Variants of a minibinder against bacterial FMN-dependent NADPH-azoreductase

Target sequence: MQPTDPLRVAIIIGSTRAQRFGPTVATWFHGHARAHGGLDLDLIDLADVGLSDVLDETDAATDSLAPRLAGADAFVIVSPEYNRGYPAPLKTAIDSYVDEWKAKPIAFVSYGGVSGGLRAVEQLRQVFGELHAITIRNTVSFHSCWNRFDDAGRPLDAAGAEAAATALLHQLTWWARALHDARATRPYAH

Starting binder sequence: SAPVGRVPQELVQAAVESGENLTPEQFRELMKQWMREFAARKEAEAAATGSEEAANSARNVLNMMGEFSDQDWRDMYEDFQERLQKAREAQ

Predicted starting complex, target first:
């Protein structure tokens, strides 16, 4: 891989409720990531994928999502906190795949109440650790999200949110290039 | 621009003038009604003018409301109560 080749980053919207804020947060992050440059972005809305929670069955949705995950060099998970945890459809997506996560970095963009979704994030770190992924330190989190966005879906503290997103992307791409190069020269067989 | 989940100043002022105290449940229903009415006005604006911004605003407000947890509603209520107390003290 040339040092300047674009990394492939999958941005996954983890909530699938009919009325949900995930698409707005993910669209904002996607816009920032596109302006950051040097990335090949894939915005994956799990509500559009339609995965079955019957994990021992193969269907068209599971098959169609597989190459999008396998081809990613890094993942950004956009997630609310539901009942101190993460949404069930997100767990279904994570559980539907094994090798697609291995030796790749995961970042989180979370939102919620006082915790900013960070309690859900900490649970997800354990899940991805089991799957041989690494989760990066930097996050974007929107604490008390009812008080952080205007009706147009823009963060009220645009500069603060953009700085956090930039810091996340710098860290994520560092890990993504390192792990891509490692997988290319020393395939991960664990 | 004001945050979507912060109660409008006009509702704070109305509560000051009435002297009424809302329960958390009464506040939640009042705020839901206000947010639905805001979204309906934006939908009507979008239909009349073709404004994509107005359509987006209606959608965002309803989507955000749909994801408020019970704790979010309690936090919004506490914010309202603090603003109400400060406004009453300034009289």
């Amino acid at each position: 891989m040339q040092p300047t080749d674009p990394l492939r980053v999958a941005i996954i919207i983890g909530s699938t409720r009919a009325q949900r804020f995930g698409p707005t947060v993910a669209t904002w992050f996607h816009g920032h990531a596109r302006a950051h440059g040097g990335l090949d972005l894939d915005l994956i809305d799990l509500a559009d994928v339609g995965l079955s929670d019957v994990l021992d069955e193969t269907d068209a949705a599971t098959d169609s999502l597989a190459p999008r995950l396998a081809g990613a060099d890094a993942f950004v998970i956009v997630s609310p906190e539901y009942n101190r945890g993460y949404p069930a459809p997100l767990k279904t997506a994570i559980d539907s795949y094994v090798d697609e996560w291995k030796a790749k970095p995961i970042a989180f963009v979370s939102y919620g109440g006082v915790s900013g979704g960070l309690r859900a994030v900490e649970q997800l770190r354990q899940v991805f650790g089991e799957l041989h992924a690494i989760t990066i330190r930097n996050t974007v989190s929107f604490h008390s999200c009812w008080n952080r966005f205007d009706d147009a879906g823009r963060p009220l503290d645009a500069a603060g949110a953009e700085a956090a997103a930039t810091a996340l992307l710098h860290q994520l791409t560092w890990w993504a290039r390192a792990l891509h190069d490692a997988r290319a020269t020393r395939p991960y067989a664990h | 621009s004001a945050p979507v989940g912060r109660v409008p100043q006009e509702l704070v002022q109305a509560a000051v003038e009435s002297g009424e105290n809302l329960t958390p449940e009464q506040f939640r229903e009042l705020m839901k009604q206000w947010m639905r009415e805001f979204a309906a006005r934006k939908e009507a604006e979008a239909a009349a003018t073709g404004s994509e911004e107005a359509a987006n605003s209606a959608r965002n407000v309803l989507n955000m409301m749909g994801e408020f947890s019970d704790q979010d509603w309690r936090d919004m209520y506490e914010d309202f109560q603090e603003r109400l107390q400060k406004a009453r003290e300034a009289q």

All structures and effects on binding described here are computed predictions, not laboratory measurements.

1. Q: Does the F38→S + D72→A variant hold onto the target as well as the starting design? A: No, it is predicted to hold less well, so the start remains the running best. Binder F38, in helix 2, originally rests against target D151, and binder D72, in helix 4, against target W146. Smaller side chains may give up that packing, but the variant cannot be placed reliably, and neither substitution is tested alone.

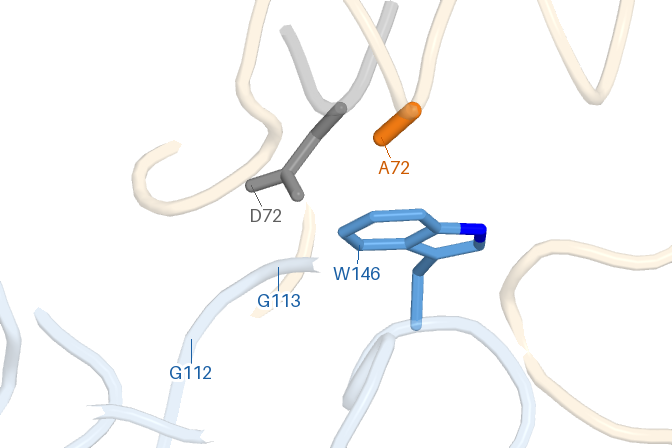
D72→A near target G113 and W146, with the old side chain gray, the new one orange and target residues blue. These views use one predicted model apiece and draw its polar contacts as dashes; the text follows the consensus of the predictions, so the two can differ.

2. Q: Would N60→Q + M64→Y be worth keeping? A: No, predicted binding declines sharply. In helix 3 of the running best, N60 hydrogen-bonds to target T24 and the backbone of D151 and A152, while binder M64 lies against target F21 and F149. The new contacts are uncertain, but a rigid tyrosine may fit that aromatic patch less well than flexible methionine.

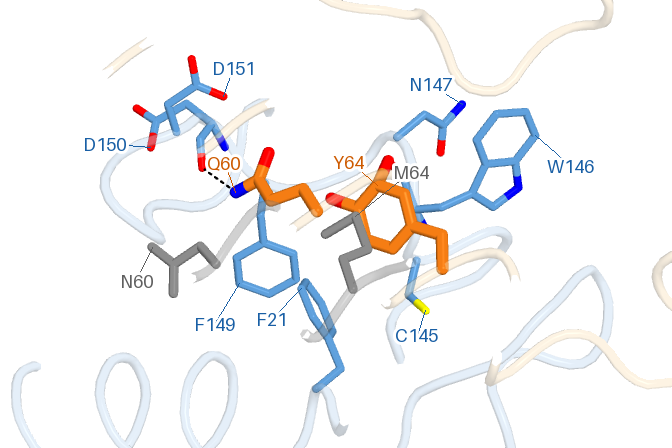
N60→Q + M64→Y near target F21, F149 and D151.

3. Q: Would dropping P3→N + G5→M mean missing a better binder? A: No, modelled binding declines. At the start of binder helix 1, P3 touches target N147 and L156, and binder G5 forms a backbone hydrogen bond with target W146. Losing the proline ring or adding bulk at the glycine could disturb this close approach, although no dependable pose confirms either idea.

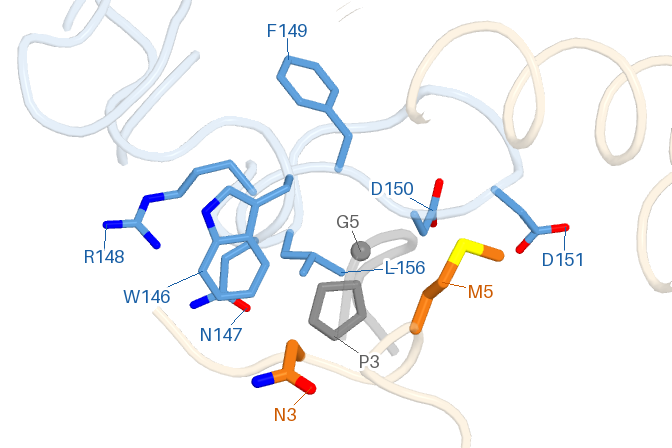
P3→N + G5→M laid onto the earlier design's pose, near target W146, N147 and L156.

4. Q: Could you say whether M64→W is favourable for binding? A: It is predicted to be strongly unfavourable. This variant isolates binder position 64, where methionine nestles against target F21 and F149. The tryptophan's placement is unresolved, but since it is also hydrophobic, size or shape is the likely problem.

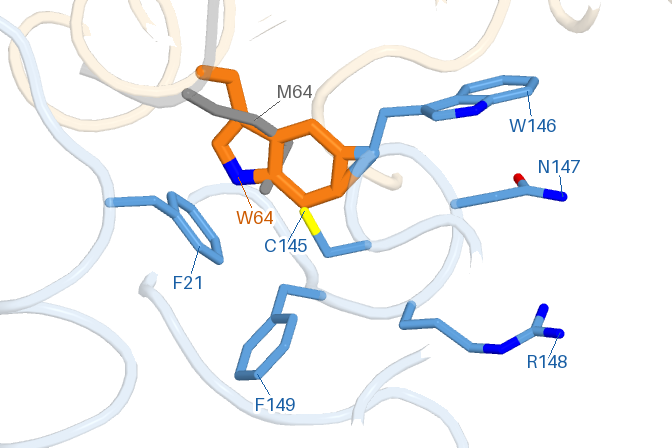
M64→W near target F21, W146 and F149.

5. Q: Does the D75→G variant hold on as well as the running best? A: No, its computed hold is weaker. Binder D75, in helix 4, leans on target W146. Glycine removes that side chain and tends to loosen helices. Either effect could matter, and the bound arrangement is too uncertain to separate them.

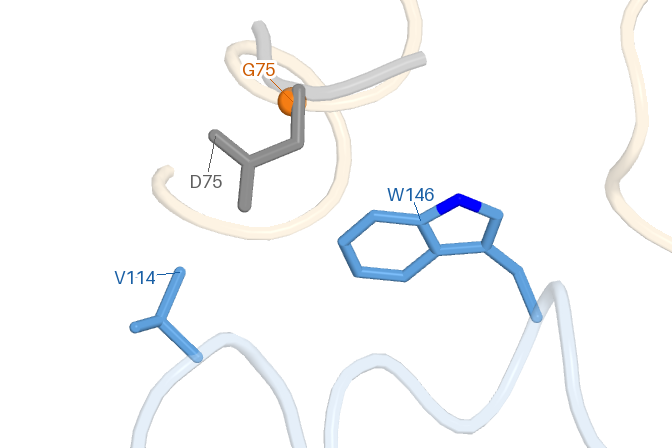
D75→G near target V114 and W146.

6. Q: If R6→T + N63→S were adopted, would binding benefit? A: No, it is expected to fall steeply. Binder R6, in helix 1, only grazes target W146 and N147, whereas binder N63, in helix 3, sits against target R20. Serine may be too short to preserve that contact, but without a trustworthy pose or separate variants, the loss cannot be assigned to either substitution.

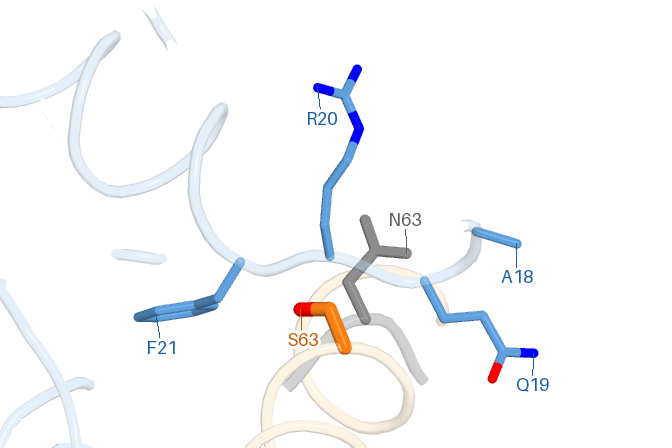
N63→S near target Q19, R20 and F21.

7. Q: Would leaving out S57→A mean overlooking a better binder? A: No, predicted binding weakens. Binder S57, in helix 3, touches target D151 and hydrogen-bonds to it. Alanine suits a helix but lacks the hydroxyl, so the missing bond is a plausible cause, though the variant has no well-defined placement.

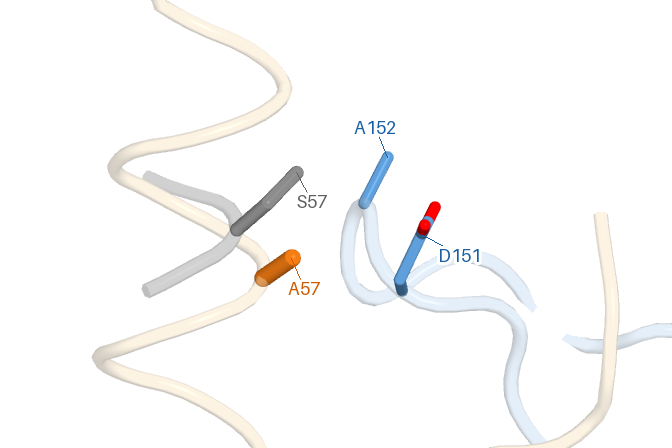
S57→A near target D151 and A152.

8. Q: Is N63→V + G66→W a favourable change? A: No, it is modelled as highly unfavourable. In binder helix 3, N63 contacts target R20, and the backbone of binder G66 hydrogen-bonds to target R17. A branched valine or bulky tryptophan might crowd this target loop, but their contacts cannot be established.

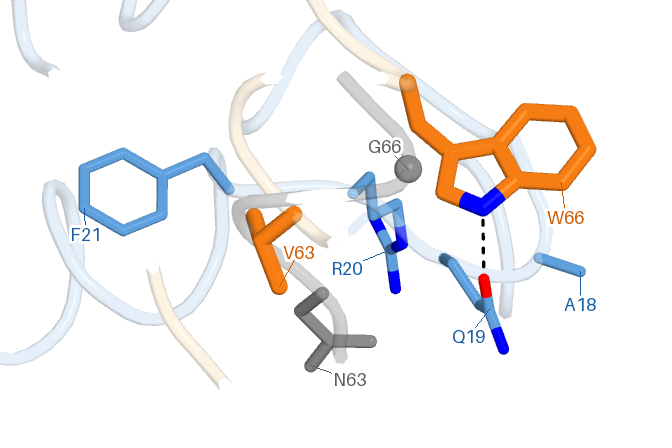
N63→V + G66→W near target Q19, R20 and F21.

9. Q: Does the S1→L variant keep its hold on the target? A: Not fully, as it is predicted to hold less well. S1, in the binder's opening loop, lies against target D150. A greasy leucine may be a poorer neighbour for that acidic residue, although where it would settle is unclear.

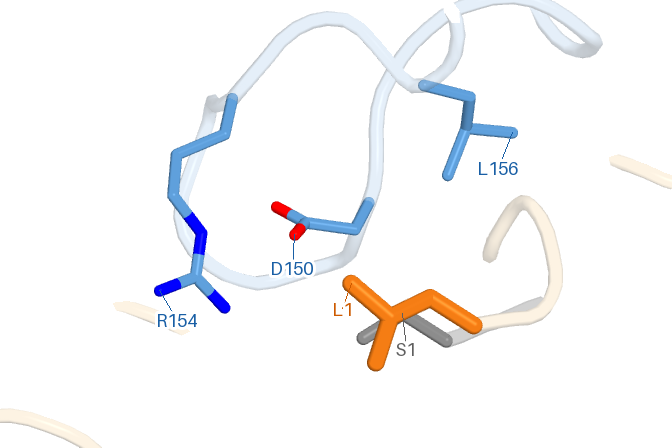
S1→L near target D150, R154 and L156.

10. Q: Would R6→M + N60→Y be worth adopting? A: No, computed binding drops greatly. Binder R6, which brushes target W146 and N147, loses its charge, while a large ring replaces binder N60 beside target T24, D151 and A152. The ring may lack room there, but the variant yields no convincing complex, and either substitution could contribute.

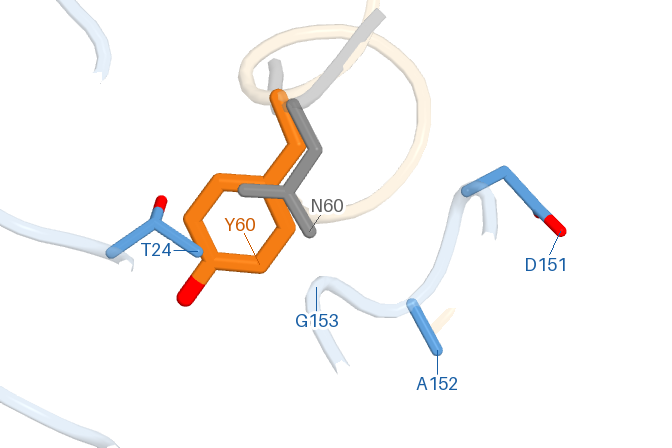
N60→Y laid onto the earlier design's pose, near target T24, D151 and A152.

11. Q: Would setting aside R6→Y + E67→L mean missing a better binder? A: No, predicted binding is far poorer. Binder E67, in helix 3, fits against target R20, F21 and Y82, with hydrogen bonds to Y82, Y111 and the F21 backbone. Leucine's side chain cannot make such bonds, which may explain the decline. The new geometry is unreliable, however, and tyrosine in place of the lightly engaged binder R6 may also matter.

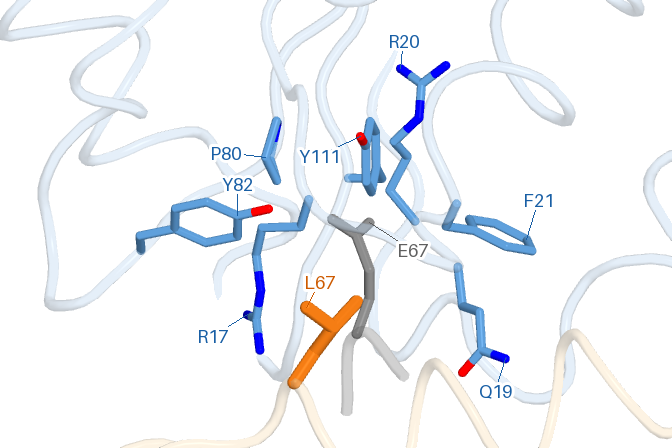
E67→L near target R20, F21, Y82 and Y111.

12. Q: Could you say whether N60→V favours binding? A: Yes, it is predicted to be strongly favourable, and this variant becomes the running best. Binder N60 gives up its hydrogen bonds to target T24, D151 and A152, and valine instead presses against target D151 and G153. Nearby, binder N63 gains contact with target F21, and binder M64 with target W146. A compact nonpolar side chain seems to seat helix 3 better, so lost asparagine bonds alone are unlikely to explain the glutamine and tyrosine variants.

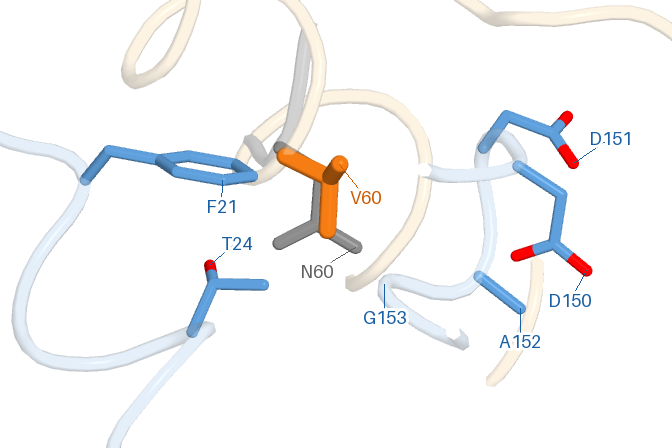
N60→V near target T24, D151 and G153.

13. Q: With V60 in place, does the E67→D + Q71→S variant hold on as well as before? A: Yes, its modelled hold is far better, and both substitutions join the running best. Beforehand, binder E67 forms a salt bridge with target R17 and hydrogen bonds to Y82 and the F21 backbone. The shorter aspartate loses the bridge but keeps those bonds, adds others to target S15, Y111 and the G22 backbone, and extends its packing to P80 and Y111. In binder helix 4, Q71 has no lasting contact, and S71 only skims target N83 and R84.

Elsewhere, binder R6, N63 and F68 gain backbone hydrogen bonds to target W146, F21 and R17, respectively, while binder F38, N63 and D72 lose their packing against target D151, F21 and W146. The contacts suggest that aspartate fits this polar pocket better, though no variant isolates its effect.

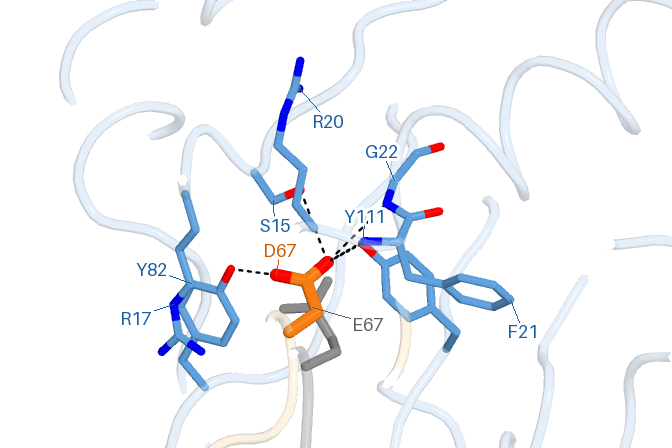
E67→D near target S15, F21, G22, Y82 and Y111.

14. Q: If N56→E + N63→V were added, would they be worth keeping? A: No, predicted binding declines severely, and the running best stands. In binder helix 3, N56 hydrogen-bonds to the backbone of target A152, while binder N63 touches target R20 and shares a backbone hydrogen bond with F21. No reliable pose emerges, but glutamate might be repelled by target D151. Every variant replacing N63 fares much worse, which suggests that it matters, although it never changes alone.

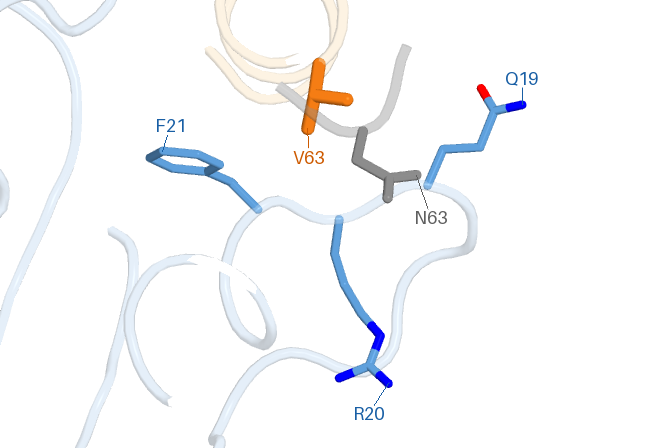
N63→V near target Q19, R20 and F21.

15. Q: Would dropping P8→L + N56→S mean missing a better binder? A: Yes, predicted binding is much better, and both enter the running best. In binder helix 1, P8 has no stable contact, whereas leucine lightly brushes target W146. At binder position 56, serine shifts the hydrogen bond from the backbone of target A152 to that of D151. The binder's tip also rearranges: A2 meets target N147, P3 moves from target N147 and L156 to D150 and D151, and V4 loses its backbone bond to target F149. These exchanges do not clearly explain so large a gain or show which substitution drives it.

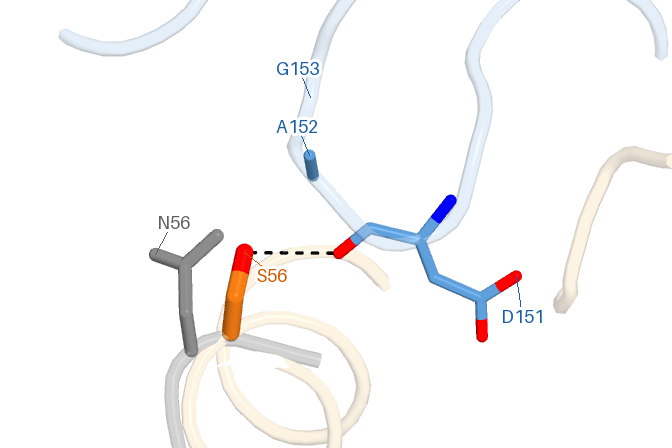
N56→S near target D151, A152 and G153.

The best design overall carries P8→L + N56→S + N60→V + E67→D + Q71→S. It has a confidently modelled interface and is predicted to bind far better than the start.

Final binder sequence: SAPVGRVLQELVQAAVESGENLTPEQFRELMKQWMREFAARKEAEAAATGSEEAASSARVVLNMMGDFSDSDWRDMYEDFQERLQKAREAQ

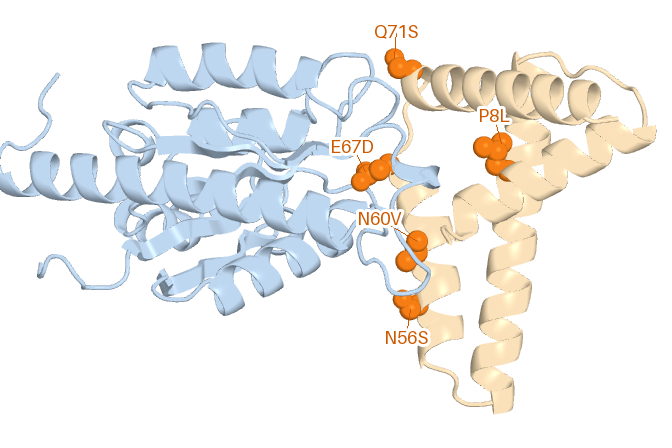
The whole final complex, with the target pale blue, the binder pale orange and side chains that differ from the start as orange spheres.

The predictions favour a binder whose helix 3 carries much of the interface. They prefer a short acidic side chain at position 67, in the pocket lined by target S15, Y82, Y111 and the backbone of F21 and G22. At binder position 64 they favour flexible methionine, against target F21, C145, W146 and F149. Binder N63 and G66 appear worth retaining beside the target's R17 to F21 stretch. Near target D151, small side chains do best, with serines at 56 and 57 for hydrogen bonding and valine at 60. That valine is the only substitution predicted to help on its own, although it is not among the final complex's direct contacts.

On the flanks, the favoured design surrounds target W146 with binder V4, G5, F68, D75, M76 and D79. Binder S69 to S71 hydrogen-bond to target N83, and binder R6 forms a salt bridge with target D151, despite the like charge of binder E53 near that aspartate.

The predictions argue against tryptophan at binder position 64, alanine at 57, glycine at 75 and leucine at 1. Less certainly, because the evidence comes from paired substitutions, they also disfavour replacing R6 or N63, putting leucine at 67, and adding bulk at 5, 60 or 66.